# Shaping a minibinder against FlaF

The target is the flagellar biosynthesis regulator FlaF from Methylobacterium: MSYALNAYARTSRSVMTPREAEAAVLTKAAQRLQIVRDDWANQTAELVPALNFNQKLWTILATASTEQDSPLPPEMKQSMVNLATFVFRRSIETMAEPAPEKLTAIININLNLAAGLSGR

The starting minibinder has 67 residues: MTKLEKAKEKLRKKIEKAIKTGRNIPMFKFFLEQLDKAKTEQVFVMVKSSFEINQKKDPEKLLRELL

The site is mostly helical. Binder helix 2 lies against FlaF's Phe88 and its neighbours, while helix 3 runs from FlaF's Ile92 and Met95 toward its Thr59 and Thr63. Helix 4 and the binder's tail cover a largely nonpolar patch around FlaF's Ala21, Val25, Phe53 and Ile60. Below, target residues are always marked as such, and all others belong to the binder.

All structures and binding effects here come from computation, and only experiments could confirm them. Each round is compared with the baseline, the best design so far.

## Round 1

Problem: Gln42 in helix 3 grazes target Val48 and Met95, while Arg64 in helix 4 hydrogen-bonds to the backbone of target Arg13 and Met16. What follows from p.Gln42Tyr with p.Arg64Phe?

Solution: The variant is predicted to bind far worse. Tyr42 rests on target Val48 and Met95 and hydrogen-bonds to target Asn52, but Met46 leaves target Leu51. Phe64 lies against target Arg13, Met16, Pro18 and Ala21. Its ring cannot replace arginine's hydrogen bonds, a plausible cost, though neither change is isolated.

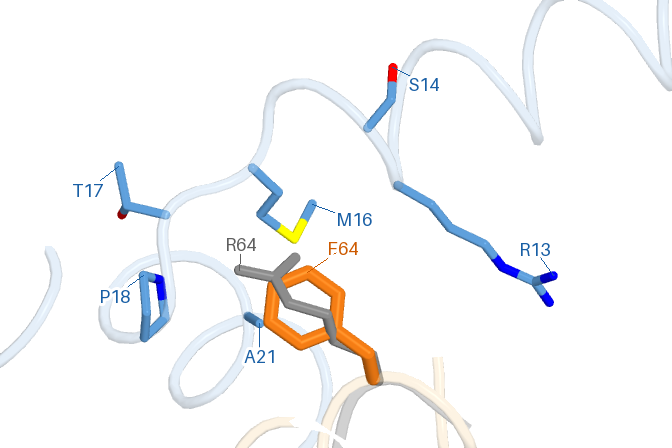
Close-up of p.Arg64Phe near target Arg13, Met16 and Pro18, with the old side chain gray, the new one orange and target residues blue. These views use one predicted model apiece and draw its polar contacts as dashes; the discussion ignores those that don't recur across predictions.

## Round 2

Problem: Met27 in helix 2 touches target Ala62, and Leu63 in helix 4 sits against target Ala21, Glu22 and Val25. How do p.Met27Phe and p.Leu63Trp fare?

Solution: The pair is computed to be strongly unfavorable. Phe27 keeps the same partner, while Trp63 reaches new ones, including target Ala4, Leu5 and Leu57. Pro59 loses target Ala64 and Glu67, and Leu67 loses target Met16. The bulky indole may be shifting how helix 4 sits.

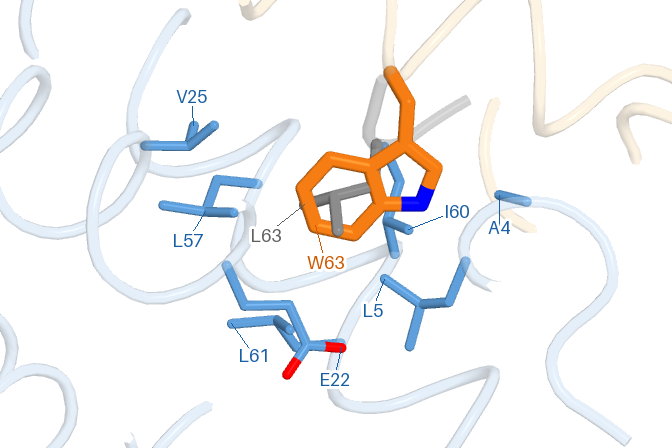
The change p.Leu63Trp among target Leu5, Glu22, Val25 and Leu57.

## Round 3

Problem: Leu62 in helix 4 leans on target Ile60. The terminal Leu67 covers target Met16, Ala21 and Val25, and its backbone hydrogen-bonds to target Lys28. What do p.Leu62His and p.Leu67Lys do?

Solution: This design is predicted to bind worse. His62 only skims target Ile60, Lys67 only brushes target Arg32 and Phe53, and the backbone bonds from positions 66 and 67 to target Lys28 disappear. Polar side chains probably suit this greasy surface less well than leucines.

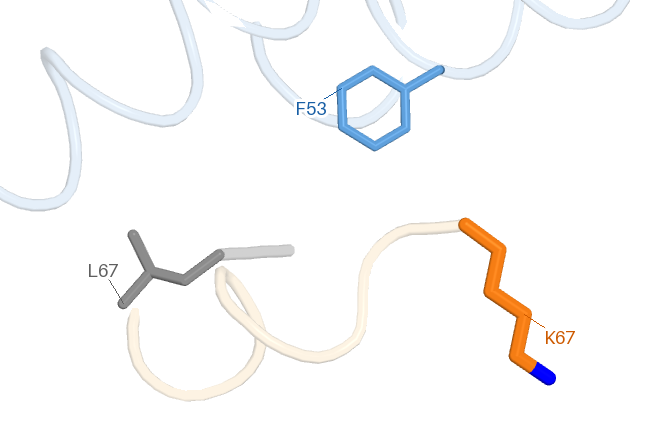
The change p.Leu67Lys near target Phe53, with the old binder laid onto the new pose.

## Round 4

Problem: In helix 4, Pro59 meets target Ala64 and Glu67, and Leu62 meets target Ile60. What happens with p.Pro59Glu and p.Leu62Phe?

Solution: The combination is computed to be highly unfavorable. No reliable bound arrangement emerges, so there are no new contacts to interpret. Added charge, added bulk or both could be responsible.

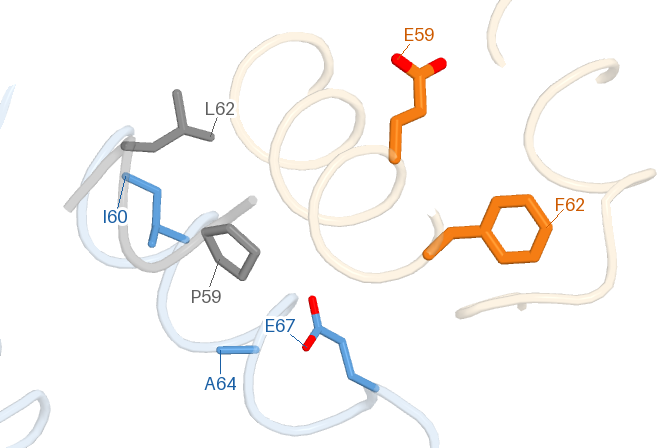
The changes p.Pro59Glu and p.Leu62Phe, laid onto the earlier design's pose, beside target Ile60, Ala64 and Glu67.

## Round 5

Problem: Leu66 in helix 4 nestles among target Val25, Phe53, Lys56 and Leu57, with its backbone bonded to target Lys28. What is the effect of p.Leu66Ala?

Solution: The alanine variant is predicted to bind much worse. The backbone bond survives, but the methyl group reaches only target Phe53. A new salt bridge from Arg23 to target Glu67 does not make up the difference. Leucine's value probably lies in the nonpolar surface it buries.

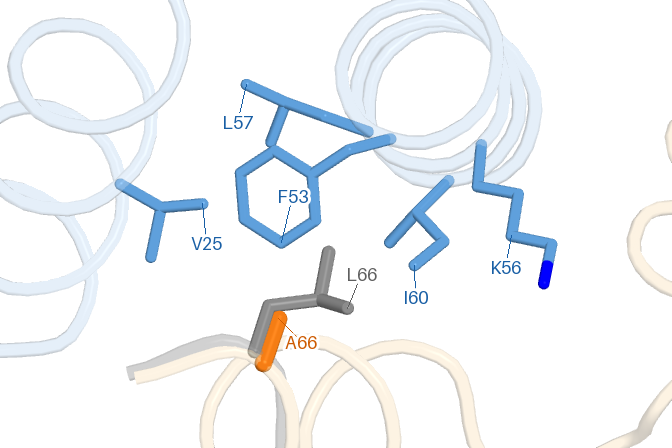
The change p.Leu66Ala facing target Val25, Phe53, Lys56 and Leu57.

## Round 6

Problem: Val43 in helix 3 contacts target Ile92, and Glu60 in helix 4 just reaches target Pro18. Where do p.Val43Ile and p.Glu60Trp lead?

Solution: The pair is computed to be roughly neutral, and the baseline stays. Ile43 keeps the same partner, while Trp60 lies on target Pro18 and Ala21. Extra contact there may be worth little, or the two changes may offset each other.

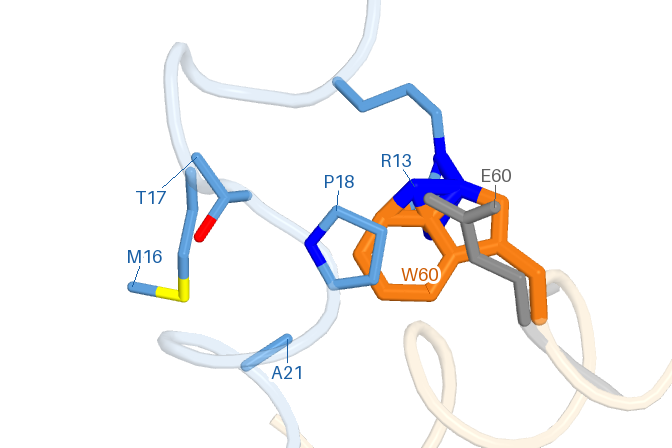
The change p.Glu60Trp beside target Pro18 and Ala21.

## Round 7

Problem: Gln42 makes glancing contact with target Val48 and Met95, as Glu60 does with target Pro18. What should we expect of p.Gln42Leu with p.Glu60Asp?

Solution: The result is predicted to bind far worse. Leu42 settles onto both neighbours and Asp60 remains marginal, but Met46 loses target Leu51, Asn52 and Ser91. Closer packing at position 42 might displace Met46, one helical turn away, although Asp60 could contribute too.

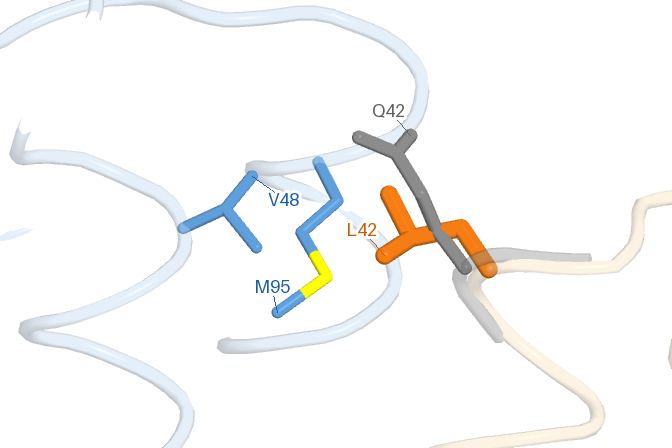
The change p.Gln42Leu next to target Val48 and Met95.

## Round 8

Problem: Leu66 and Leu67 flank target Val25, and both backbones bond to target Lys28. How does the interface respond to p.Leu66Ile and p.Leu67Met?

Solution: These changes are computed to be unfavorable. Ile66 keeps leucine's packing partners and adds target Ile60, but loses its backbone bond. Met67 keeps its own bond and gives up target Met16. Side-chain shape seems to matter here even when nonpolar character is preserved.

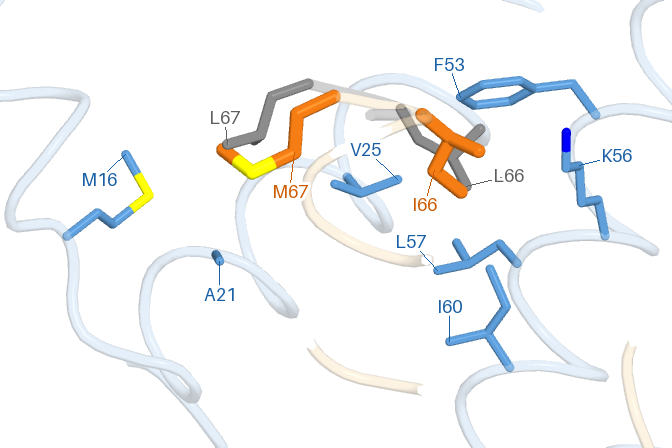
The changes p.Leu66Ile and p.Leu67Met against target Met16, Val25, Phe53 and Ile60.

## Round 9

Problem: Along helix 3, Val43 touches target Ile92, and Ile53 touches target Lys56, Thr59 and Ile60. What comes of p.Val43Lys with p.Ile53Leu?

Solution: The variant is predicted to bind much worse. Both positions keep their partners, so their own contacts do not explain it. Nearby, Met46 trades target Leu51 and Asn52 for target Ile92, and Val47 loses target Phe88, suggesting that helix 3 sits less well.

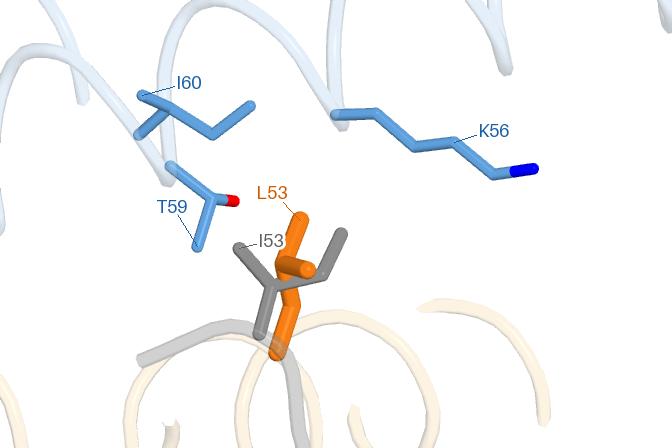
The change p.Ile53Leu by target Lys56, Thr59 and Ile60.

## Round 10

Problem: Leu63 lies against target Ala21, Glu22 and Val25. What does p.Leu63Gly do on its own?

Solution: It is computed to be strongly unfavorable, and the binder cannot be placed with confidence. Glycine removes the packing side chain and tends to destabilize helices, and either effect could matter. Together with round 2, this suggests a preference for a medium-sized nonpolar residue.

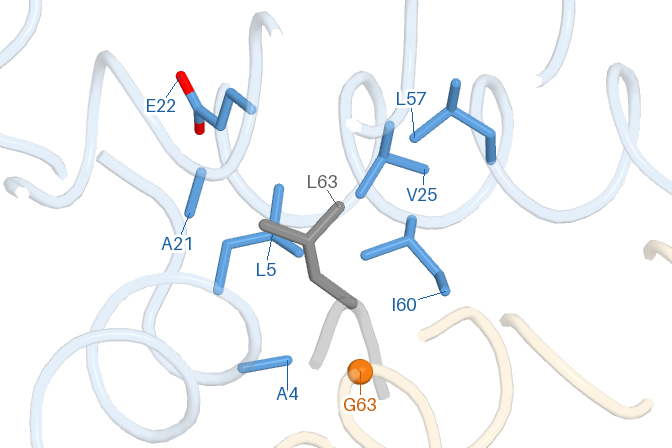
The change p.Leu63Gly near target Ala21, Glu22 and Val25.

## Round 11

Problem: Pro59 rests on target Ala64 and Glu67. How does p.Pro59Glu fare with Leu62 left in place?

Solution: The design is predicted to bind far worse. Glu59 touches target Ile60 and Ala64 but comes close to target Glu22, and Leu67 loses target Met16 and Ala21. Repulsion between the acids may add to the cost of losing proline's rigid ring. This change alone could account for round 4.

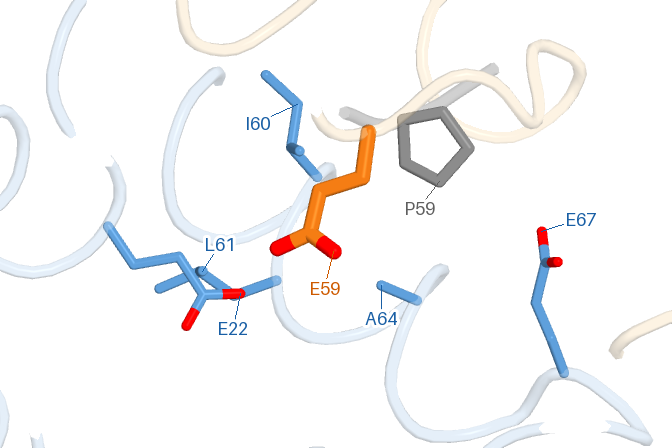
The change p.Pro59Glu among target Glu22, Ile60, Ala64 and Glu67.

## Round 12

Problem: Ile25 in helix 2 has no lasting contact with FlaF, while Leu66 meets target Val25, Phe53, Lys56 and Leu57. What about p.Ile25Thr with p.Leu66Phe?

Solution: The pair is computed to be unfavorable. Thr25 stays off the interface, and Phe66 keeps leucine's contacts while adding target Ile60. However, Leu67 loses target Ala21 and Pro59 loses target Glu67. The ring may nudge helix 4, or threonine may weaken the binder's own fold.

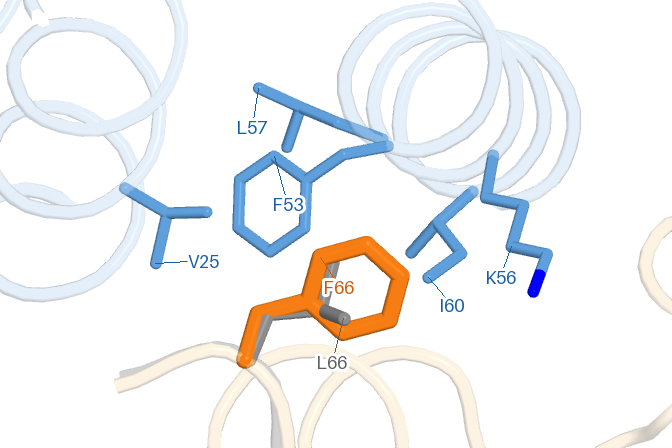
The change p.Leu66Phe against target Val25, Phe53, Leu57 and Ile60.

## Round 13

Problem: Gln42 lightly brushes target Val48 and Met95. What follows from p.Gln42Asp?

Solution: This variant is predicted to bind better and becomes the baseline. Asp42 sits against target Val48, and Glu60 settles onto target Pro18. No new salt bridge or hydrogen bond explains the gain. Perhaps a short side chain fits without disturbing Met46, which loses contacts in the tyrosine and leucine variants.

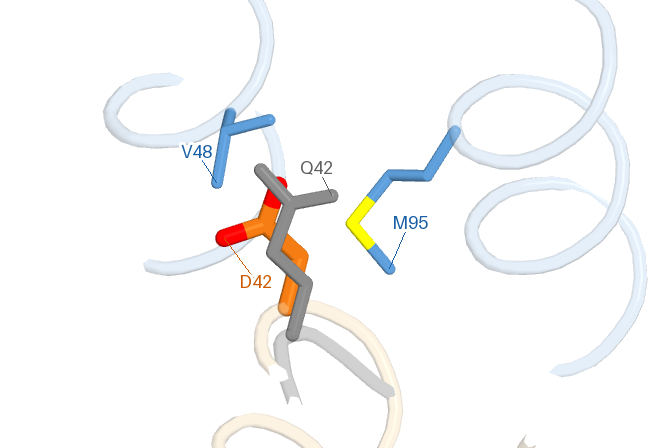
The change p.Gln42Asp beside target Val48 and Met95.

## Round 14

Problem: Pro59 contacts target Ala64 and Glu67. Leu66 now touches target Val25, Phe53, Lys56, Leu57 and Ile60, with its backbone bonded to target Lys28. What do p.Pro59Asn and p.Leu66Ile bring?

Solution: Together they are computed to be highly unfavorable, with no dependable model of the complex. Asparagine is uncharged, hinting that losing proline is itself costly, but Ile66 also appears in round 8 and may share the blame.

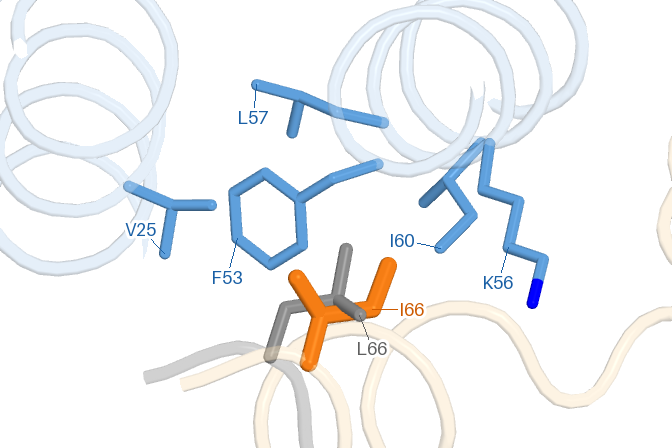
The change p.Leu66Ile near target Val25, Phe53 and Leu57.

## Round 15

Problem: Asp42 touches target Val48, and Arg64 bonds to the backbone of target Arg13 and Met16. How do p.Asp42Phe and p.Arg64His compare with the baseline?

Solution: The variant is predicted to bind far worse, and its placement is too uncertain to read contacts. As in round 1, a ring at position 42 accompanies the loss of Arg64, so the effects remain entangled. Histidine probably lacks the reach to replace arginine's bonds.

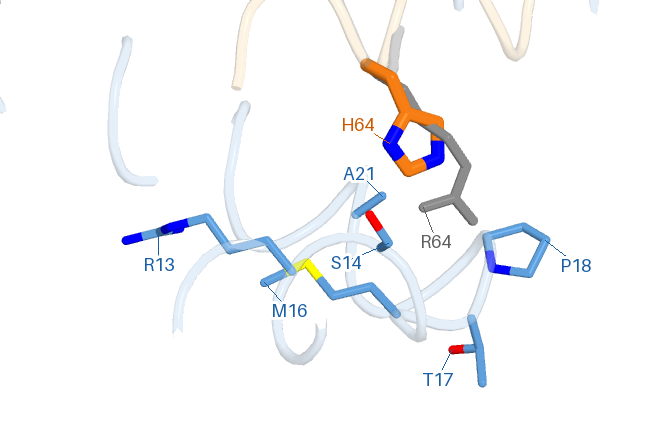
The change p.Arg64His by target Arg13, Met16 and Pro18.

## Round 16

Problem: Pro59 sits on target Ala64 and Glu67, and Leu63 on target Ala21, Glu22 and Val25. What results from p.Pro59Met with p.Leu63His?

Solution: The combination is computed to be strongly unfavorable, and no trustworthy binding geometry is found. A flexible chain replaces proline and a polar ring replaces leucine. Either might unsettle helix 4, consistent with rounds 10 and 11.

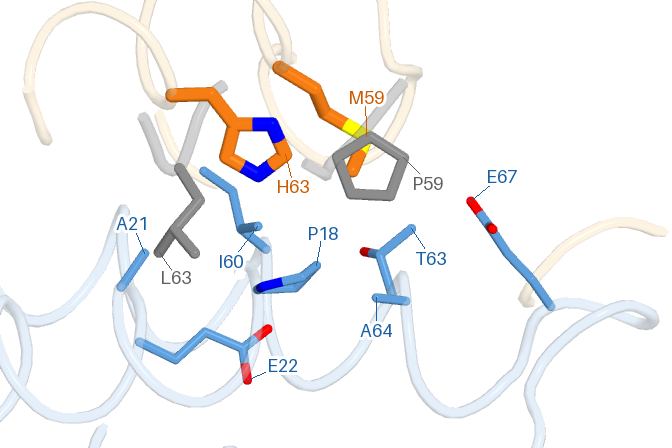
The changes p.Leu63His and p.Pro59Met near target Ala21, Glu22, Ala64 and Glu67.

## Round 17

Problem: In helix 2, Phe30 covers target Thr85, Phe88 and Arg89, and Gln34 meets target Phe88 and Ile92. What is the effect of p.Phe30Val with p.Gln34His?

Solution: The design is predicted to bind about as well as the baseline and is not kept. Val30 retains the ring's partners, His34 adds target Arg89, and Ser50 loses target Phe88. Position 30 may not need an aromatic ring, though His34 could be compensating.

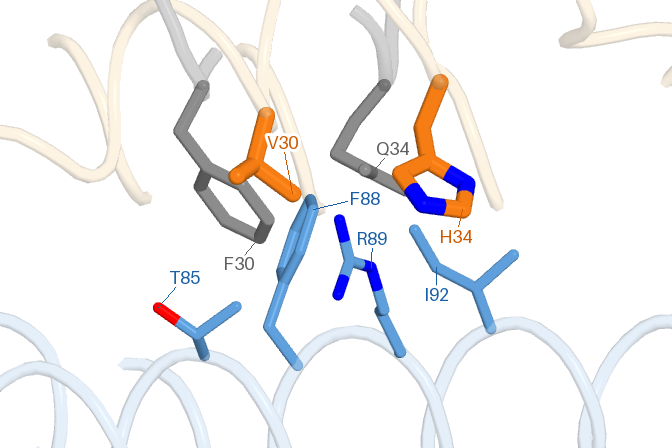
The changes p.Phe30Val and p.Gln34His along target Thr85, Phe88, Arg89 and Ile92.

## Round 18

Problem: Also in helix 2, Pro26 has no consistent partner on FlaF, and Phe31 leans on target Phe88. Where do p.Pro26Glu and p.Phe31Leu take us?

Solution: The pair is computed to be favorable, and both changes join Asp42 in the baseline. Glu26 hydrogen-bonds to target Gln78, while Leu31 still meets target Phe88. The new bond, an easier fit for leucine or both could explain the gain.

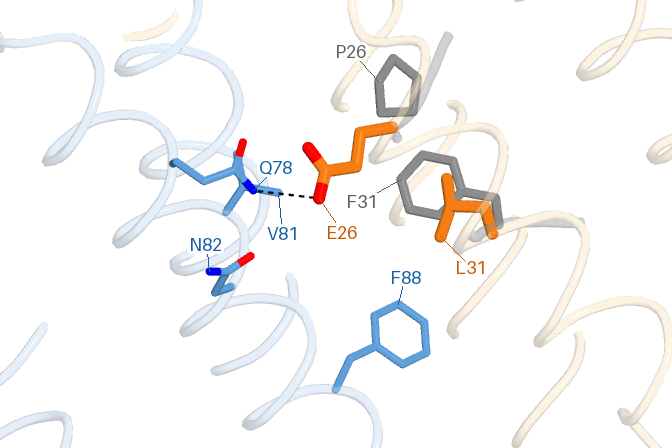
The changes p.Phe31Leu and p.Pro26Glu with target Gln78, Val81 and Phe88.

## Round 19

Problem: Phe30 lies across target Thr85, Phe88 and Arg89, and Asn54 in helix 3 hydrogen-bonds to target Thr63. What happens with p.Phe30Leu and p.Asn54Ala?

Solution: The variant is predicted to bind better, and both changes are kept. Leu30 holds target Thr85 and Phe88, while Ala54 only grazes target Thr59 and Thr63. Asn24 takes over the bond to target Thr63 and Met27 gains target Thr59, although Met46 loses target Leu51, Phe88 and Ser91. The smaller side chains may together let helix 2 and its preceding loop settle closer.

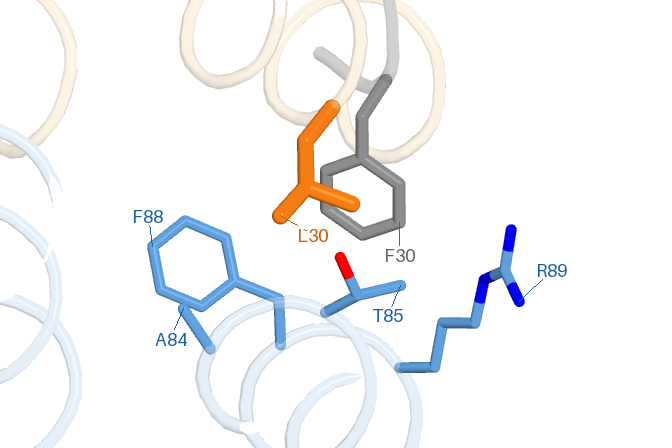
The change p.Phe30Leu beside target Thr85, Phe88 and Arg89.

## What FlaF wants from a binder

The best design overall is: MTKLEKAKEKLRKKIEKAIKTGRNIEMFKLLLEQLDKAKTEDVFVMVKSSFEIAQKKDPEKLLRELL

It carries p.Pro26Glu, p.Phe30Leu, p.Phe31Leu, p.Gln42Asp and p.Asn54Ala. It is predicted to bind far better than the start, with a confidently modelled interface.

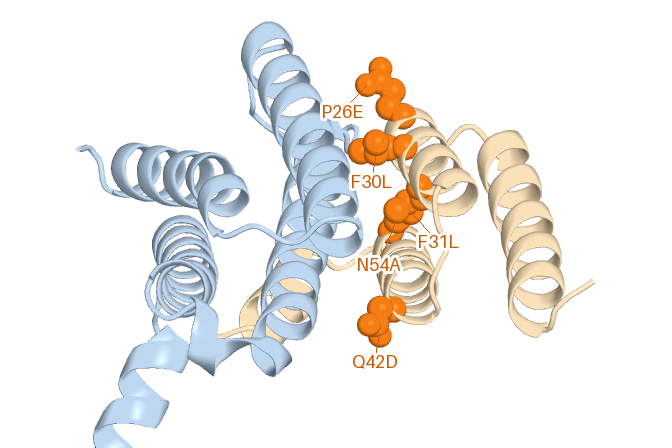
The final complex, with the target pale blue, the binder pale orange and side chains that differ from the start as orange spheres.

In helix 4 and the tail, the predictions favor keeping Pro59 against target Ala64, and leucines at 62, 63, 66 and 67 over the patch around target Val25 and Ile60. They also favor keeping Arg64's bonds to the target backbone and the tail's backbone bonds to target Lys28. The evidence is most direct for positions 59, 63 and 66, each changed alone.

In helix 3, they favor a short aspartate at 42, with nonpolar Val43, Met46 and Ile53 retained. Alanine at 54 and leucines at 30 and 31, the latter two against target Phe88, are supported only through paired changes. So is Glu26, which in the final model rests on target Val81 instead of bonding to target Gln78. Polar contacts complete that model: Arg23 and Glu33 form salt bridges with target Glu67 and Arg89 respectively, Asn24 bonds to target Thr63, and Gln34 and Ser50 bond to target Gln55.

The predictions argue against cutting back Leu63 or Leu66 and against an acid at 59, near target Glu22. Less directly, they discourage large hydrophobic residues at 42, lysine at 43, and polar or bulky replacements for the leucines of helix 4 and the tail.